# Substitutions in an antibody Fv against acylphosphatase

The target was acylphosphatase from Bacillota, a small enzyme that hydrolyses acyl phosphates.

Target sequence: MELVSAHVFISGVVQGVYYRGSLQKEALENQVYGWTRNLPDGRVEALLQGSKENVEAVIHWAESGPSRARVDKVEVEWEEPVETYDSFDIIG

Starting Fv: VH: EVQLLESGPELVRLGASVKVSCKASGYTFTDHYMYWVKQSHGKSLEWIGYIFPGFGYASYNQKFKGKATLTVDKSSSTAFMHLNSLTSEDSAVYYCARDMDDGGYGNVLGYWGQGTSVTVSS VL: DIVMTQAAPSVPVTPGESVSISCRSSKSLVTKYLPNVVYWFLQRPGQSPQLLIYRTSNRASGVPDRFSGSGSGTAFTLRISKVEAEDVGVYYCMQNLFGRLTFGGGTKLDVK

Predicted starting complex, target first:
């Protein structure tokens, strides 16, 4: 089982619409760990770490997000894992 | 204006349980993470855990797993922290605090309740 | 866990002087993705903690510009220039690098 990391940025109407909470729930349900945060420019940033299949599932979900969100763009950079995560948390 | 109003002081016996409440107003309760922080007399602040009221998902500092349980009641906009099996080490002031992500400040403890004193007597 | 250490339990100061409060982390707080994520709080006597500085060097709304934060890696400093009598209290650093919050032990500012 190979561990992969994806560094993602989500643009659109994605703050104040449950996006981070929904992403946290989706990630944990797919055994994806890492973190997410709101950015001052209105985007959501996340690091998604897990099996490639599971990380791809979370990214696919992220393209739509929760029903109140409007997702305009999901930028993905696939990376070698730098840190190892065992939870998915909200950070600042 | 954001306000967090905690329940009043508690004097409780060893081995009992206590439930501290934190009533939120001035914002949409289900949209923001709620944190709980312990401050023992003569000691620093310790993070207990957080809860996302929208889904009721709670995450805990490992030190407090089994000791603290975080819940919410959406209809009353109130967060709760339950402490079980109280010992003298649980005597402290307990704060609720909301994240400060208005305008993208991230996950910062910007709004605090007034604190609830819990005293465990033998 | 990332341990945050404030080596000085108190710092005496005379109003009008400047003071620095130090905080060290047990692990570098710089990652590929994040700058140093250190926060400073003031707890005045009888009050709840109050956010002063977020993300190492940014003042929270309403915080006077005599408060400044700096640092990188494992060493962080809160500087208070021209200390005023109302600055009395305990100052705490905190990290939130991975969502598992830890606080320093606090430094009491003893304003004479």
């Amino acid at each position: 089982m190979e561990l992969v990391s994806a560094h993602v940025f989500i643009s659109g109407v994605v703050q104040g619409v449950y996006y981070r909470g929904s992403l946290q729930k989706e990630a944990l349900e797919n055994q994806v760990y890492g973190w997410t945060r709101n950015l001052p420019d209105g985007r959501v940033e996340a690091l998604l770490q897990g099996s490639k299949e599971n990380v791809e599932a979370v990214i696919h979900w992220a393209e739509s997000g929760p029903s109140r969100a409007r997702v305009d763009k999901v930028e993905v950079e696939w990376e070698e894992p730098v840190e190892t995560y065992d939870s998915f948390d909200i950070i600042g | 204006e954001v306000q967090l109003l905690e329940s009043g002081p508690e004097l409780v016996r060893l081995g009992a349980s206590v439930k501290v409440s934190c009533k939120a107003s001035g914002y949409t309760f289900t949209d923001h993470y709620m944190y709980w922080v312990k401050q023992s007399h003569g000691k620093s602040l310790e993070w207990i855990g957080y809860i996302f009221p929208g889904f009721g998902y709670a995450s805990y500092n490992q030190k407090f797993k089994g000791k603290a349980t975080l819940t919410v009641d959406k209809s009353s906009s109130t967060a709760f922290m339950h402490l079980n099996s109280l010992t003298s080490e649980d005597s402290a002031v307990y704060y609720c605090a909301r994240d400060m992500d208005d305008g993208g400040y991230g996950n910062v403890l910007g709004y605090w309740g007034q604190g609830t004193s819990v005293t465990v007597s033998s | 866990d990332i341990v945050m250490t404030q080596a000085a339990p108190s710092v005496p100061v005379t109003p009008g002087e400047s003071v620095s409060i130090s905080c060290r982390s047990s692990k570098s707080l710089v990652t590929k993705y994040l700058p140093n994520v250190v926060y400073w709080f003031l707890q005045r006597p009888g009050q709840s903690p109050q956010l002063l500085i977020y993300r190492t060097s940014n003042r929270a709304s309403g915080v006077p510009d005599r408060f400044s934060g700096s640092g990188s890696g494992t060493a962080f400093t809160l500087r208070i220039s021209k200390v005023e009598a109302e600055d009395v209290g305990v100052y705490y650093c905190m990290q939130n690098l991975f969502g598992r919050l830890t606080f320093g032990g606090g430094t009491k500012l003893d304003v004479k």

The site took in Y18, the helix face from R20 to L28, strand residues including H7, W35, R37, N38 and E79, and the tail from E83 to G92. Binder residues carry HC (heavy chain) or LC (light chain), and unprefixed residues belong to the target. Numbering is sequential along each chain and follows no antibody scheme.

Every structure and binding outcome here was computed, not measured. Each step modified the parent sequence, meaning the best design up to that point.

## 1. HC T30->Y/HC F52->Y/HC G106->L/LC R100->K

HC T30 hydrogen-bonded to Y18, HC F52 lay against Y18 and G21, HC G106 grazed I91 and G92, and LC R100 formed a salt bridge with D89.

The call for this set was that predicted binding was sharply down, so the starting sequence stayed. Both new tyrosines met Y18, HC L106 reached G92, and HC Y52 still covered G21. LC K100 kept the salt bridge and added a hydrogen bond to S87. These contacts did not explain the loss.

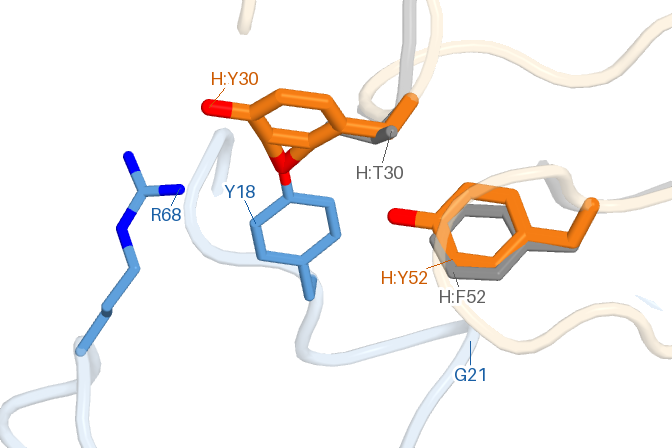
HC F52->Y/HC T30->Y near Y18, G21 and R68, with old side chains gray, new ones orange and target residues blue. In every panel, a dashed line is a polar contact in that particular model; only those that persist from model to model count as bonds in the text.

## 2. HC T30->Y/HC Y33->D/HC Y57->F/LC K32->R

HC T30 bonded to Y18, while HC Y33 hydrogen-bonded to Q24 and covered I90. HC Y57 rested on Q24 and L28, and LC K32 paired with E79.

These substitutions were predicted to strongly disfavor binding and were dropped. The complex could not be modelled reliably, although a carboxylate beside hydrophobic I90 was a plausible liability.

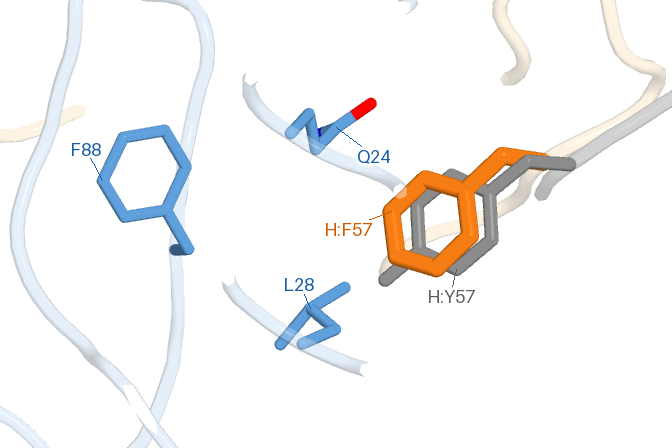
HC Y57->F beside Q24, L28 and F88.

## 3. HC F52->Q/HC G104->L/HC N107->G

HC F52 contacted Y18 and G21. HC G104 skimmed Q15 and N38 through P40, and HC N107 brushed I91 and G92.

This combination tended to leave predicted binding alone and was not kept. HC Q52 hydrogen-bonded to Y18, HC L104 grazed only Q15, and HC G107 had no stable partner. The new bond may have offset the loss of HC T30 and HC D31 from Y18, and of HC F55 from S22.

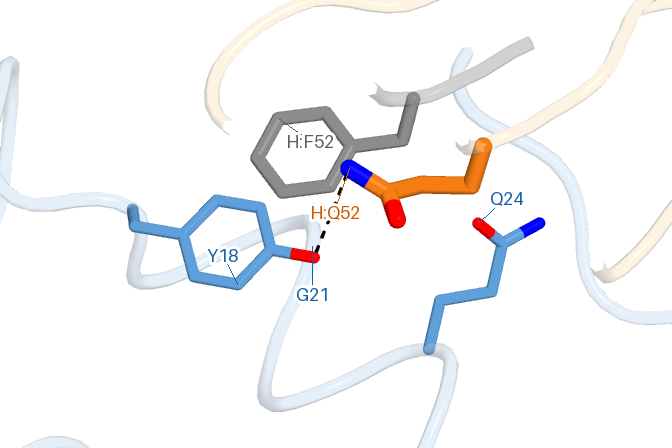
HC F52->Q beside Y18, G21 and Q24.

## 4. HC T30->S/HC S59->H/LC Y39->L/LC N96->I

HC T30 hydrogen-bonded to Y18, and LC Y39 to the G92 backbone. HC S59 lightly touched D89, as LC N96 did I90 through G92.

With these in place, predicted binding was far weaker than for the parent sequence, which stood. No dependable pose emerged. Leucine could not have replaced the hydrogen bond from LC Y39, but its share of the loss was unknown.

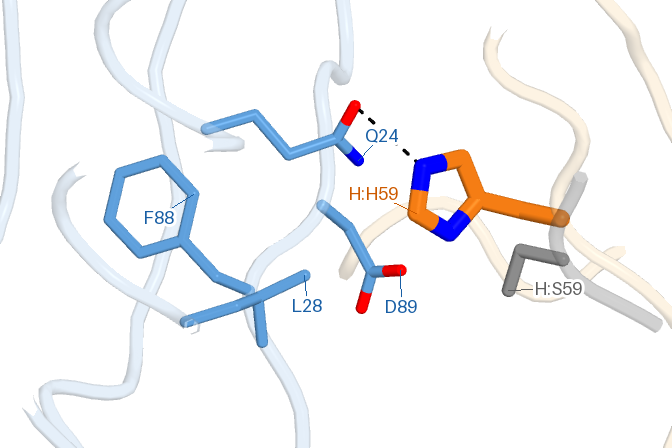
HC S59->H near Q24, L28, F88 and D89.

## 5. HC Y33->I/HC Y50->F/HC D99->E/LC Y33->N

HC Y33 and HC Y50 hydrogen-bonded to Q24, the latter also to D89, and HC D99 paired with R20. LC Y33 nestled among H7, W35 and L47 and bonded to E79.

The variant was predicted to bind far less strongly and was discarded. Its placement was uncertain, but removing the tyrosine hydroxyls may have left Q24 and D89 short of partners.

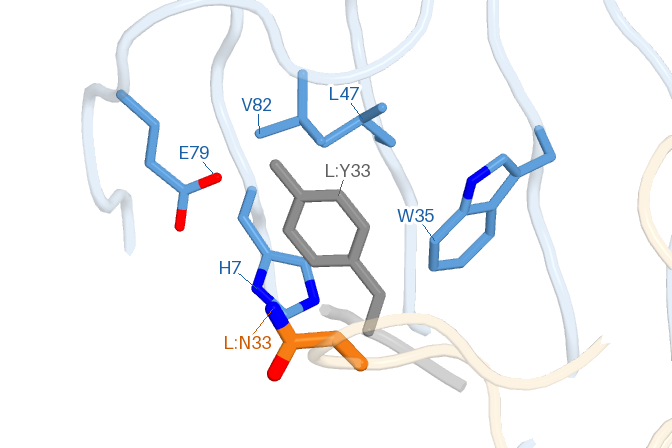
LC Y33->N, overlaid on the parent pose, with H7, W35, L47, E79 and V82.

## 6. HC G54->Y/HC Y57->I/LC V37->L

In CDR-H2, HC G54 had no lasting contact and HC Y57 lay on Q24 and L28. LC V37 just reached G92.

The call here was that predicted binding was up, and the variant became the parent sequence. HC Y54 settled against Y18, HC I57 against K25, and LC L37 against G92. HC D31 gained a hydrogen bond to Y18, while HC Y50 packed against D89 and bonded to the I90 backbone. Fuller coverage of Y18 and the tail probably helped, though no substitution was isolated.

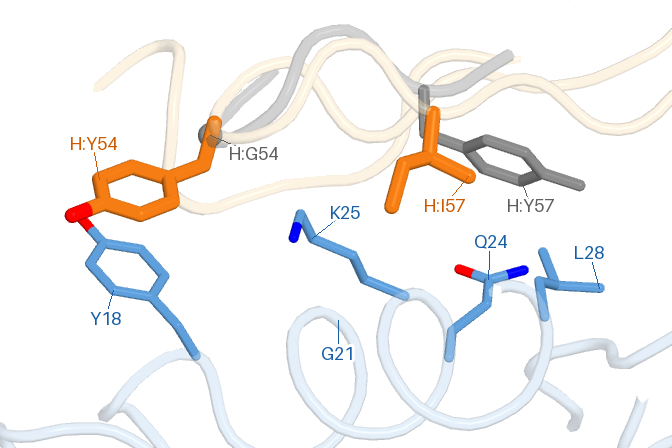
HC Y57->I/HC G54->Y with Y18, G21, Q24, K25 and L28.

## 7. HC Y33->L/HC Y54->K/HC N107->T/LC R100->Y

HC Y33 bonded to Q24 and shared I90 with HC N107. HC Y54 covered Y18, and LC R100 paired with D89.

These changes heavily disfavored modelled binding and were dropped. HC L33 still met I90 and HC K54 met Y18, but HC T107 and LC Y100 disengaged. The pose shifted, separating HC D101 from R20 and N38, and LC L37 from G92. Losing the charge partner of D89 may have contributed.

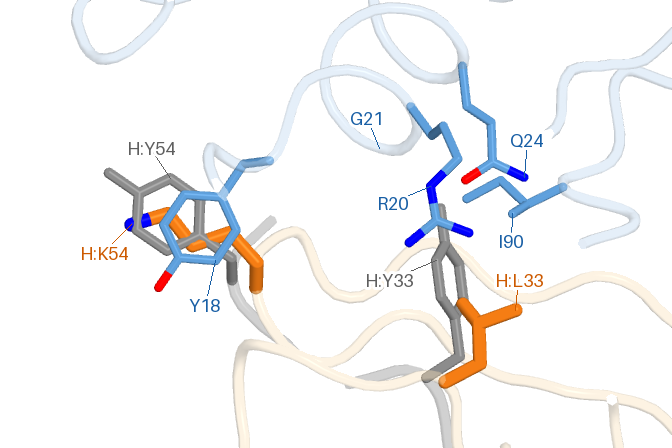
HC Y33->L/HC Y54->K with Y18, R20, G21, Q24 and I90.

## 8. HC N107->A/LC R55->P/LC G99->M

HC N107 lay against I90, LC R55 grazed G92, and LC G99 skimmed D89 through I91.

This set worsened predicted binding greatly and was not kept. HC A107 and LC P55 made no steady contact. LC M99 pressed on D89 and I91, and LC R100 gained a salt bridge to D86, but hydrogen bonds from HC T30 to Y18 and HC Y33 to Q24 disappeared. Methionine may have crowded a space suited to glycine.

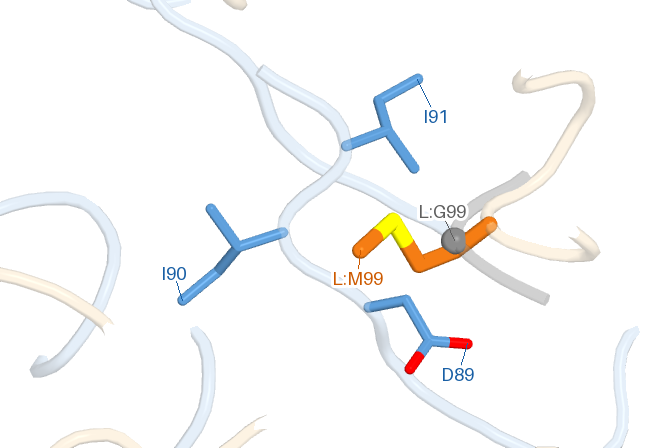
LC G99->M beside D89, I90 and I91.

## 9. HC F52->N/LC L37->K/LC L97->F/LC R100->Y

HC F52 covered Y18 and G21, LC L37 met G92, and LC R100 paired with D89. LC L97 had no regular partner.

With these installed, computed binding was much weaker than for the parent sequence, which was retained. No trustworthy pose resulted, leaving the removal of the D89 salt bridge as one possible cause.

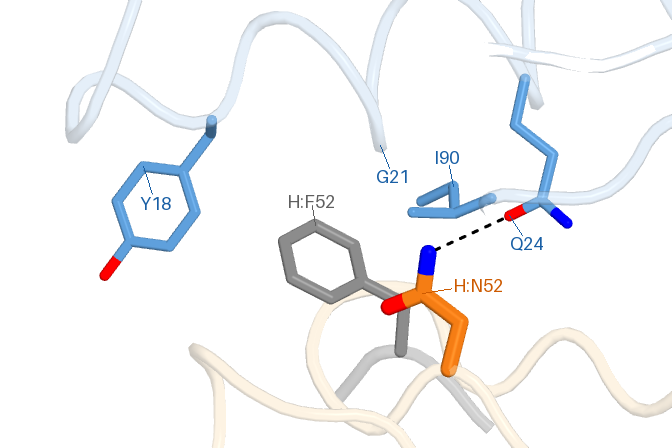
HC F52->N near Y18, G21, Q24 and I90.

## 10. HC Y33->L/HC F52->Q/HC G103->P/HC G104->L

HC Y33 bonded to Q24 and touched I90, and HC F52 lay over Y18 and G21. In CDR-H3, HC G103 had no stable contact and HC G104 grazed Q15 and N38.

The variant was predicted to bind more strongly and became the parent sequence. HC L33 kept I90, HC Q52 hydrogen-bonded to Q24 and the G21 backbone, and HC I57 reached Q24. HC P103 brushed Q15, N38 and L39, while HC L104 rested on P40. HC D101 lost its bond to N38, and LC L37 left G92.

Glutamine may have taken over the polar role of HC Y33, leaving leucine the nonpolar one. Context evidently mattered, since all but the proline had appeared in step 3 or 7 without a predicted gain.

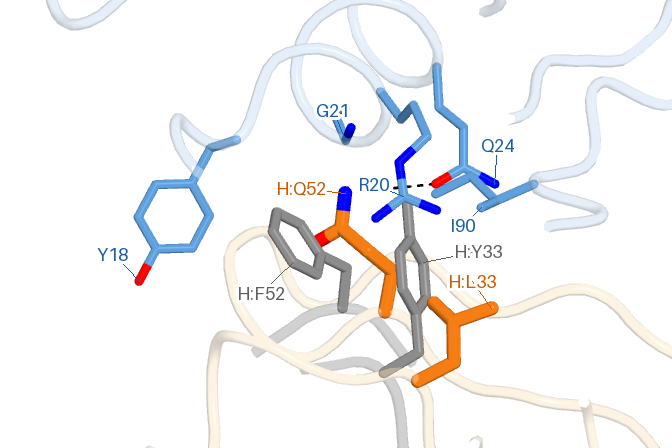
HC F52->Q/HC Y33->L with Y18, R20, G21, Q24 and I90.

## 11. HC T28->S/HC Y50->F/HC Y105->S/LC G99->S

HC Y50 hydrogen-bonded to Q24, D89 and the I90 backbone. HC T28 grazed Y18, LC G99 grazed I91, and HC Y105 had no steady partner.

The call was that predicted binding was far down, and the parent sequence stayed. HC F50 and LC S99 both leaned on D89, while the other new serines made no lasting contact. HC D31 lost its packing with Y18, as did LC F98 with W35. Phenylalanine lacked the hydroxyl that had linked helix and tail, a likely cost.

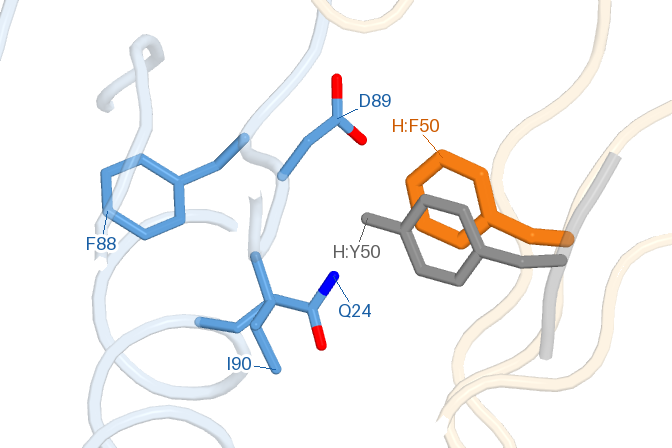
HC Y50->F with Q24, F88, D89 and I90.

## 12. HC F55->S/LC Y33->N/LC R100->H

HC F55 covered G21, S22 and K25. LC Y33 sat among H7, W35, L47 and E79, and LC R100 engaged S87 and D89.

These substitutions were computed to strongly disfavor binding and were discarded. The pose was unresolved, but lost aromatic surface and a mostly neutral histidine opposite D89 could both have hurt.

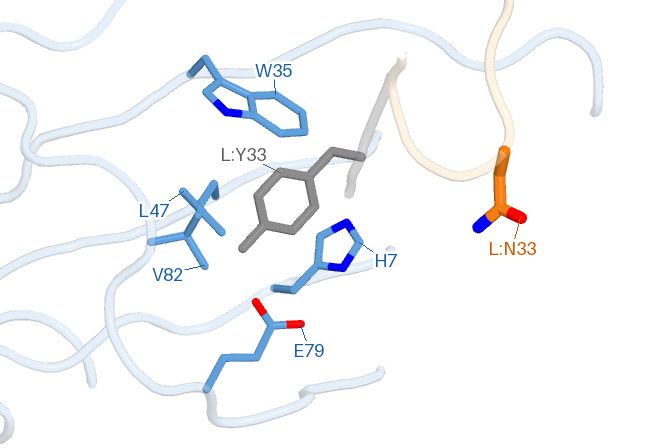
LC Y33->N, superimposed on the parent pose, near H7, W35, L47, E79 and V82.

## 13. HC D31->R/HC Y54->E/HC Y105->W/LC Y33->L

HC D31 and HC Y54 both contacted Y18, and HC Y105 lacked a stable partner. LC Y33 lay on H7, W35 and L47 and bonded to E79.

This combination left predicted binding about level and was not adopted. HC R31 and HC E54 stayed on Y18, the arginine also bonding to the G16 backbone despite nearing positively charged R68. HC W105 grazed N38, and LC L33 only skimmed H7, F9, R37 and E45. LC K32 lost E79, and LC F98 lost Y85. Those light-chain contacts were apparently dispensable here or compensated for.

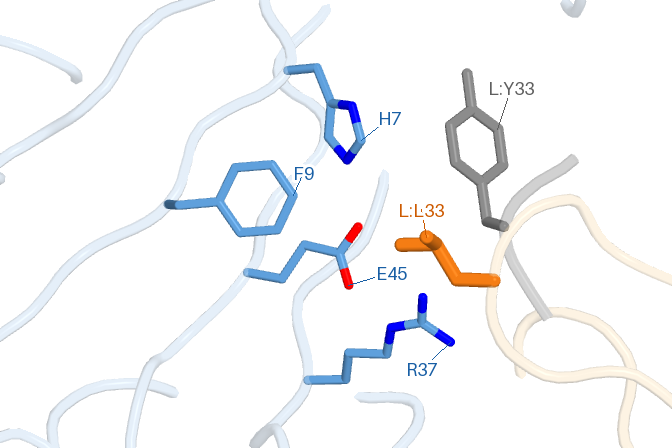
LC Y33->L, with the parent laid onto the new pose, near H7, F9, R37 and E45.

## 14. HC Y54->N/HC F55->A/HC I57->F/LC L34->M

HC Y54 touched Y18, HC F55 covered G21, S22 and K25, and HC I57 met Q24 and K25. LC L34 lay against R37 and I91.

The variant was expected to bind less strongly and was dropped. HC N54 kept Y18, HC F57 met Q24 and L28, and LC M34 added W35. HC A55 no longer reached the helix, a loss that may have outweighed the additions.

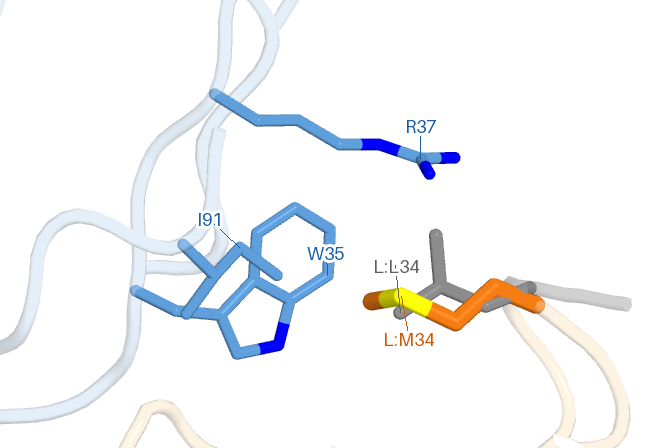
LC L34->M beside W35, R37 and I91.

## 15. HC Y50->K/HC Y54->L/HC F55->H/LC K32->R

HC Y50 linked Q24, D89 and I90. HC Y54 covered Y18, HC F55 lay along the helix, and LC K32 paired with E79.

With these in place, predicted binding was far weaker than for the parent sequence, which stood. HC L54 and LC R32 kept their partners, but HC H55 retained only K25. HC K50 held the I90 backbone without bonding to Q24 or D89. LC R100 lost its salt bridge, and HC T30 its bond to Y18. A weakened network around D89 and thinner helix coverage were plausible causes.

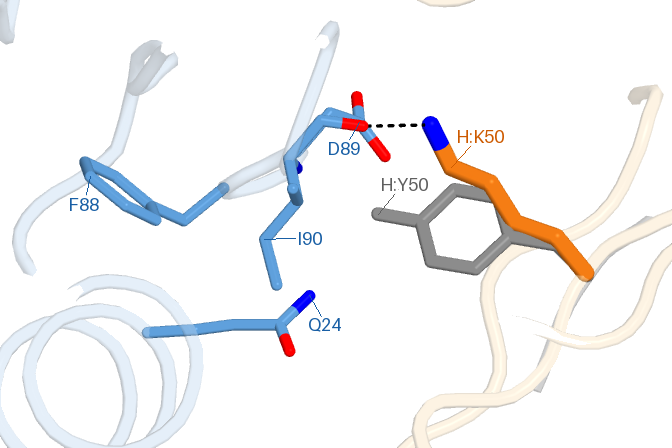
HC Y50->K with Q24, F88, D89 and I90.

## 16. HC D31->E/HC Y50->F/LC K32->P/LC R100->L

HC D31 bonded to Y18, and LC K32 paired with E79. HC Y50 engaged Q24, D89 and I90, while LC R100 held S87 and D89.

The call was that modelled binding was steeply down, so the set was dropped. No reliable complex was obtained. Replacing polar partners of D89 with nonpolar side chains may have been costly.

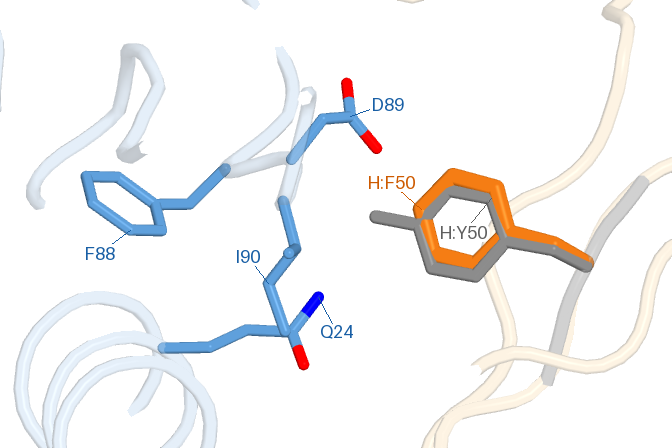
HC Y50->F, overlaid on the parent pose, with Q24, F88, D89 and I90.

## 17. HC G106->P/HC N107->G/HC V108->A/LC L34->P

HC G106 grazed G92, while HC N107 and HC V108 had no persistent contacts. LC L34 rested on R37 and I91.

These substitutions were predicted to favor binding and were kept. HC P106 lay across I90, I91 and G92, LC P34 retained I91, and HC G107 and HC A108 stayed unengaged. The HC P103 backbone gained a hydrogen bond to R20, and HC L104 spread onto N38 and L39, although HC D31 stopped packing against Y18. Together the changes may have shaped CDR-H3 for a closer fit.

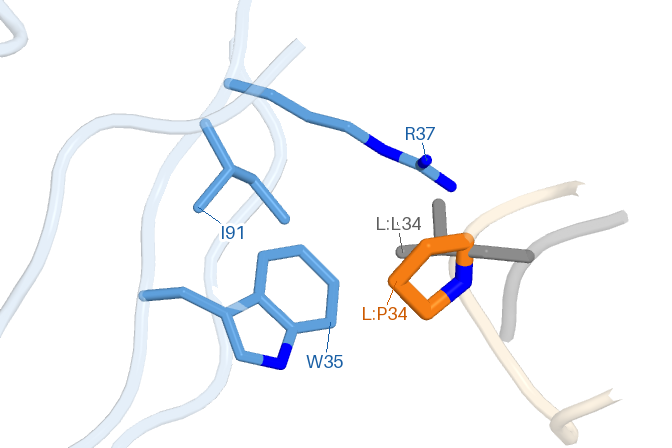
LC L34->P beside W35, R37 and I91.

## The resulting design and the target's preferences

Step 17 gave the best design, predicted to bind far better than the start. It carried the substitutions from steps 6, 10 and 17.

Final Fv: VH: EVQLLESGPELVRLGASVKVSCKASGYTFTDHLMYWVKQSHGKSLEWIGYIQPYFGIASYNQKFKGKATLTVDKSSSTAFMHLNSLTSEDSAVYYCARDMDDPLYPGALGYWGQGTSVTVSS VL: DIVMTQAAPSVPVTPGESVSISCRSSKSLVTKYPPNLVYWFLQRPGQSPQLLIYRTSNRASGVPDRFSGSGSGTAFTLRISKVEAEDVGVYYCMQNLFGRLTFGGGTKLDVK

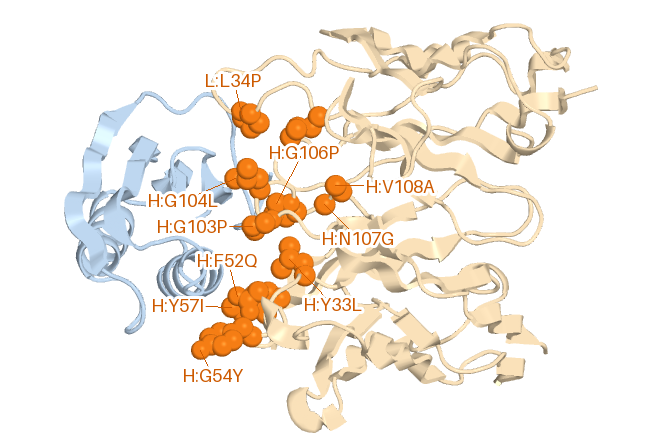
The final complex, with the target pale blue, the binder pale orange and side chains that differ from the start as orange spheres.

Substitutions always came in groups, so preferences at single positions remained inferences. The predictions most consistently favored tyrosine at HC 50, linking Q24, D89 and the I90 backbone, and arginine at LC 100, opposite D89. Every set that replaced either fared far worse, even with phenylalanine or lysine as the respective substitute.

Along the helix, they favored the aromatic face of HC F55, a hydrogen-bonding glutamine at HC 52 and aliphatic HC I57, with HC T30, HC D31 and HC Y54 around Y18. Elsewhere they favored nonpolar side chains: HC L33, HC P106 and LC P34 on the tail, and HC L104 on N38 through P40, next to the HC P103 backbone bond to R20. LC Y33 and LC K32 held the region around E79, though step 13 suggested some latitude there and at HC 31 and HC 54.

The predictions argued against stripping Q24 or D89 of polar partners, making HC F55 smaller or more polar, and adding a side chain at LC G99. Extra contacts alone did not ensure better predicted binding.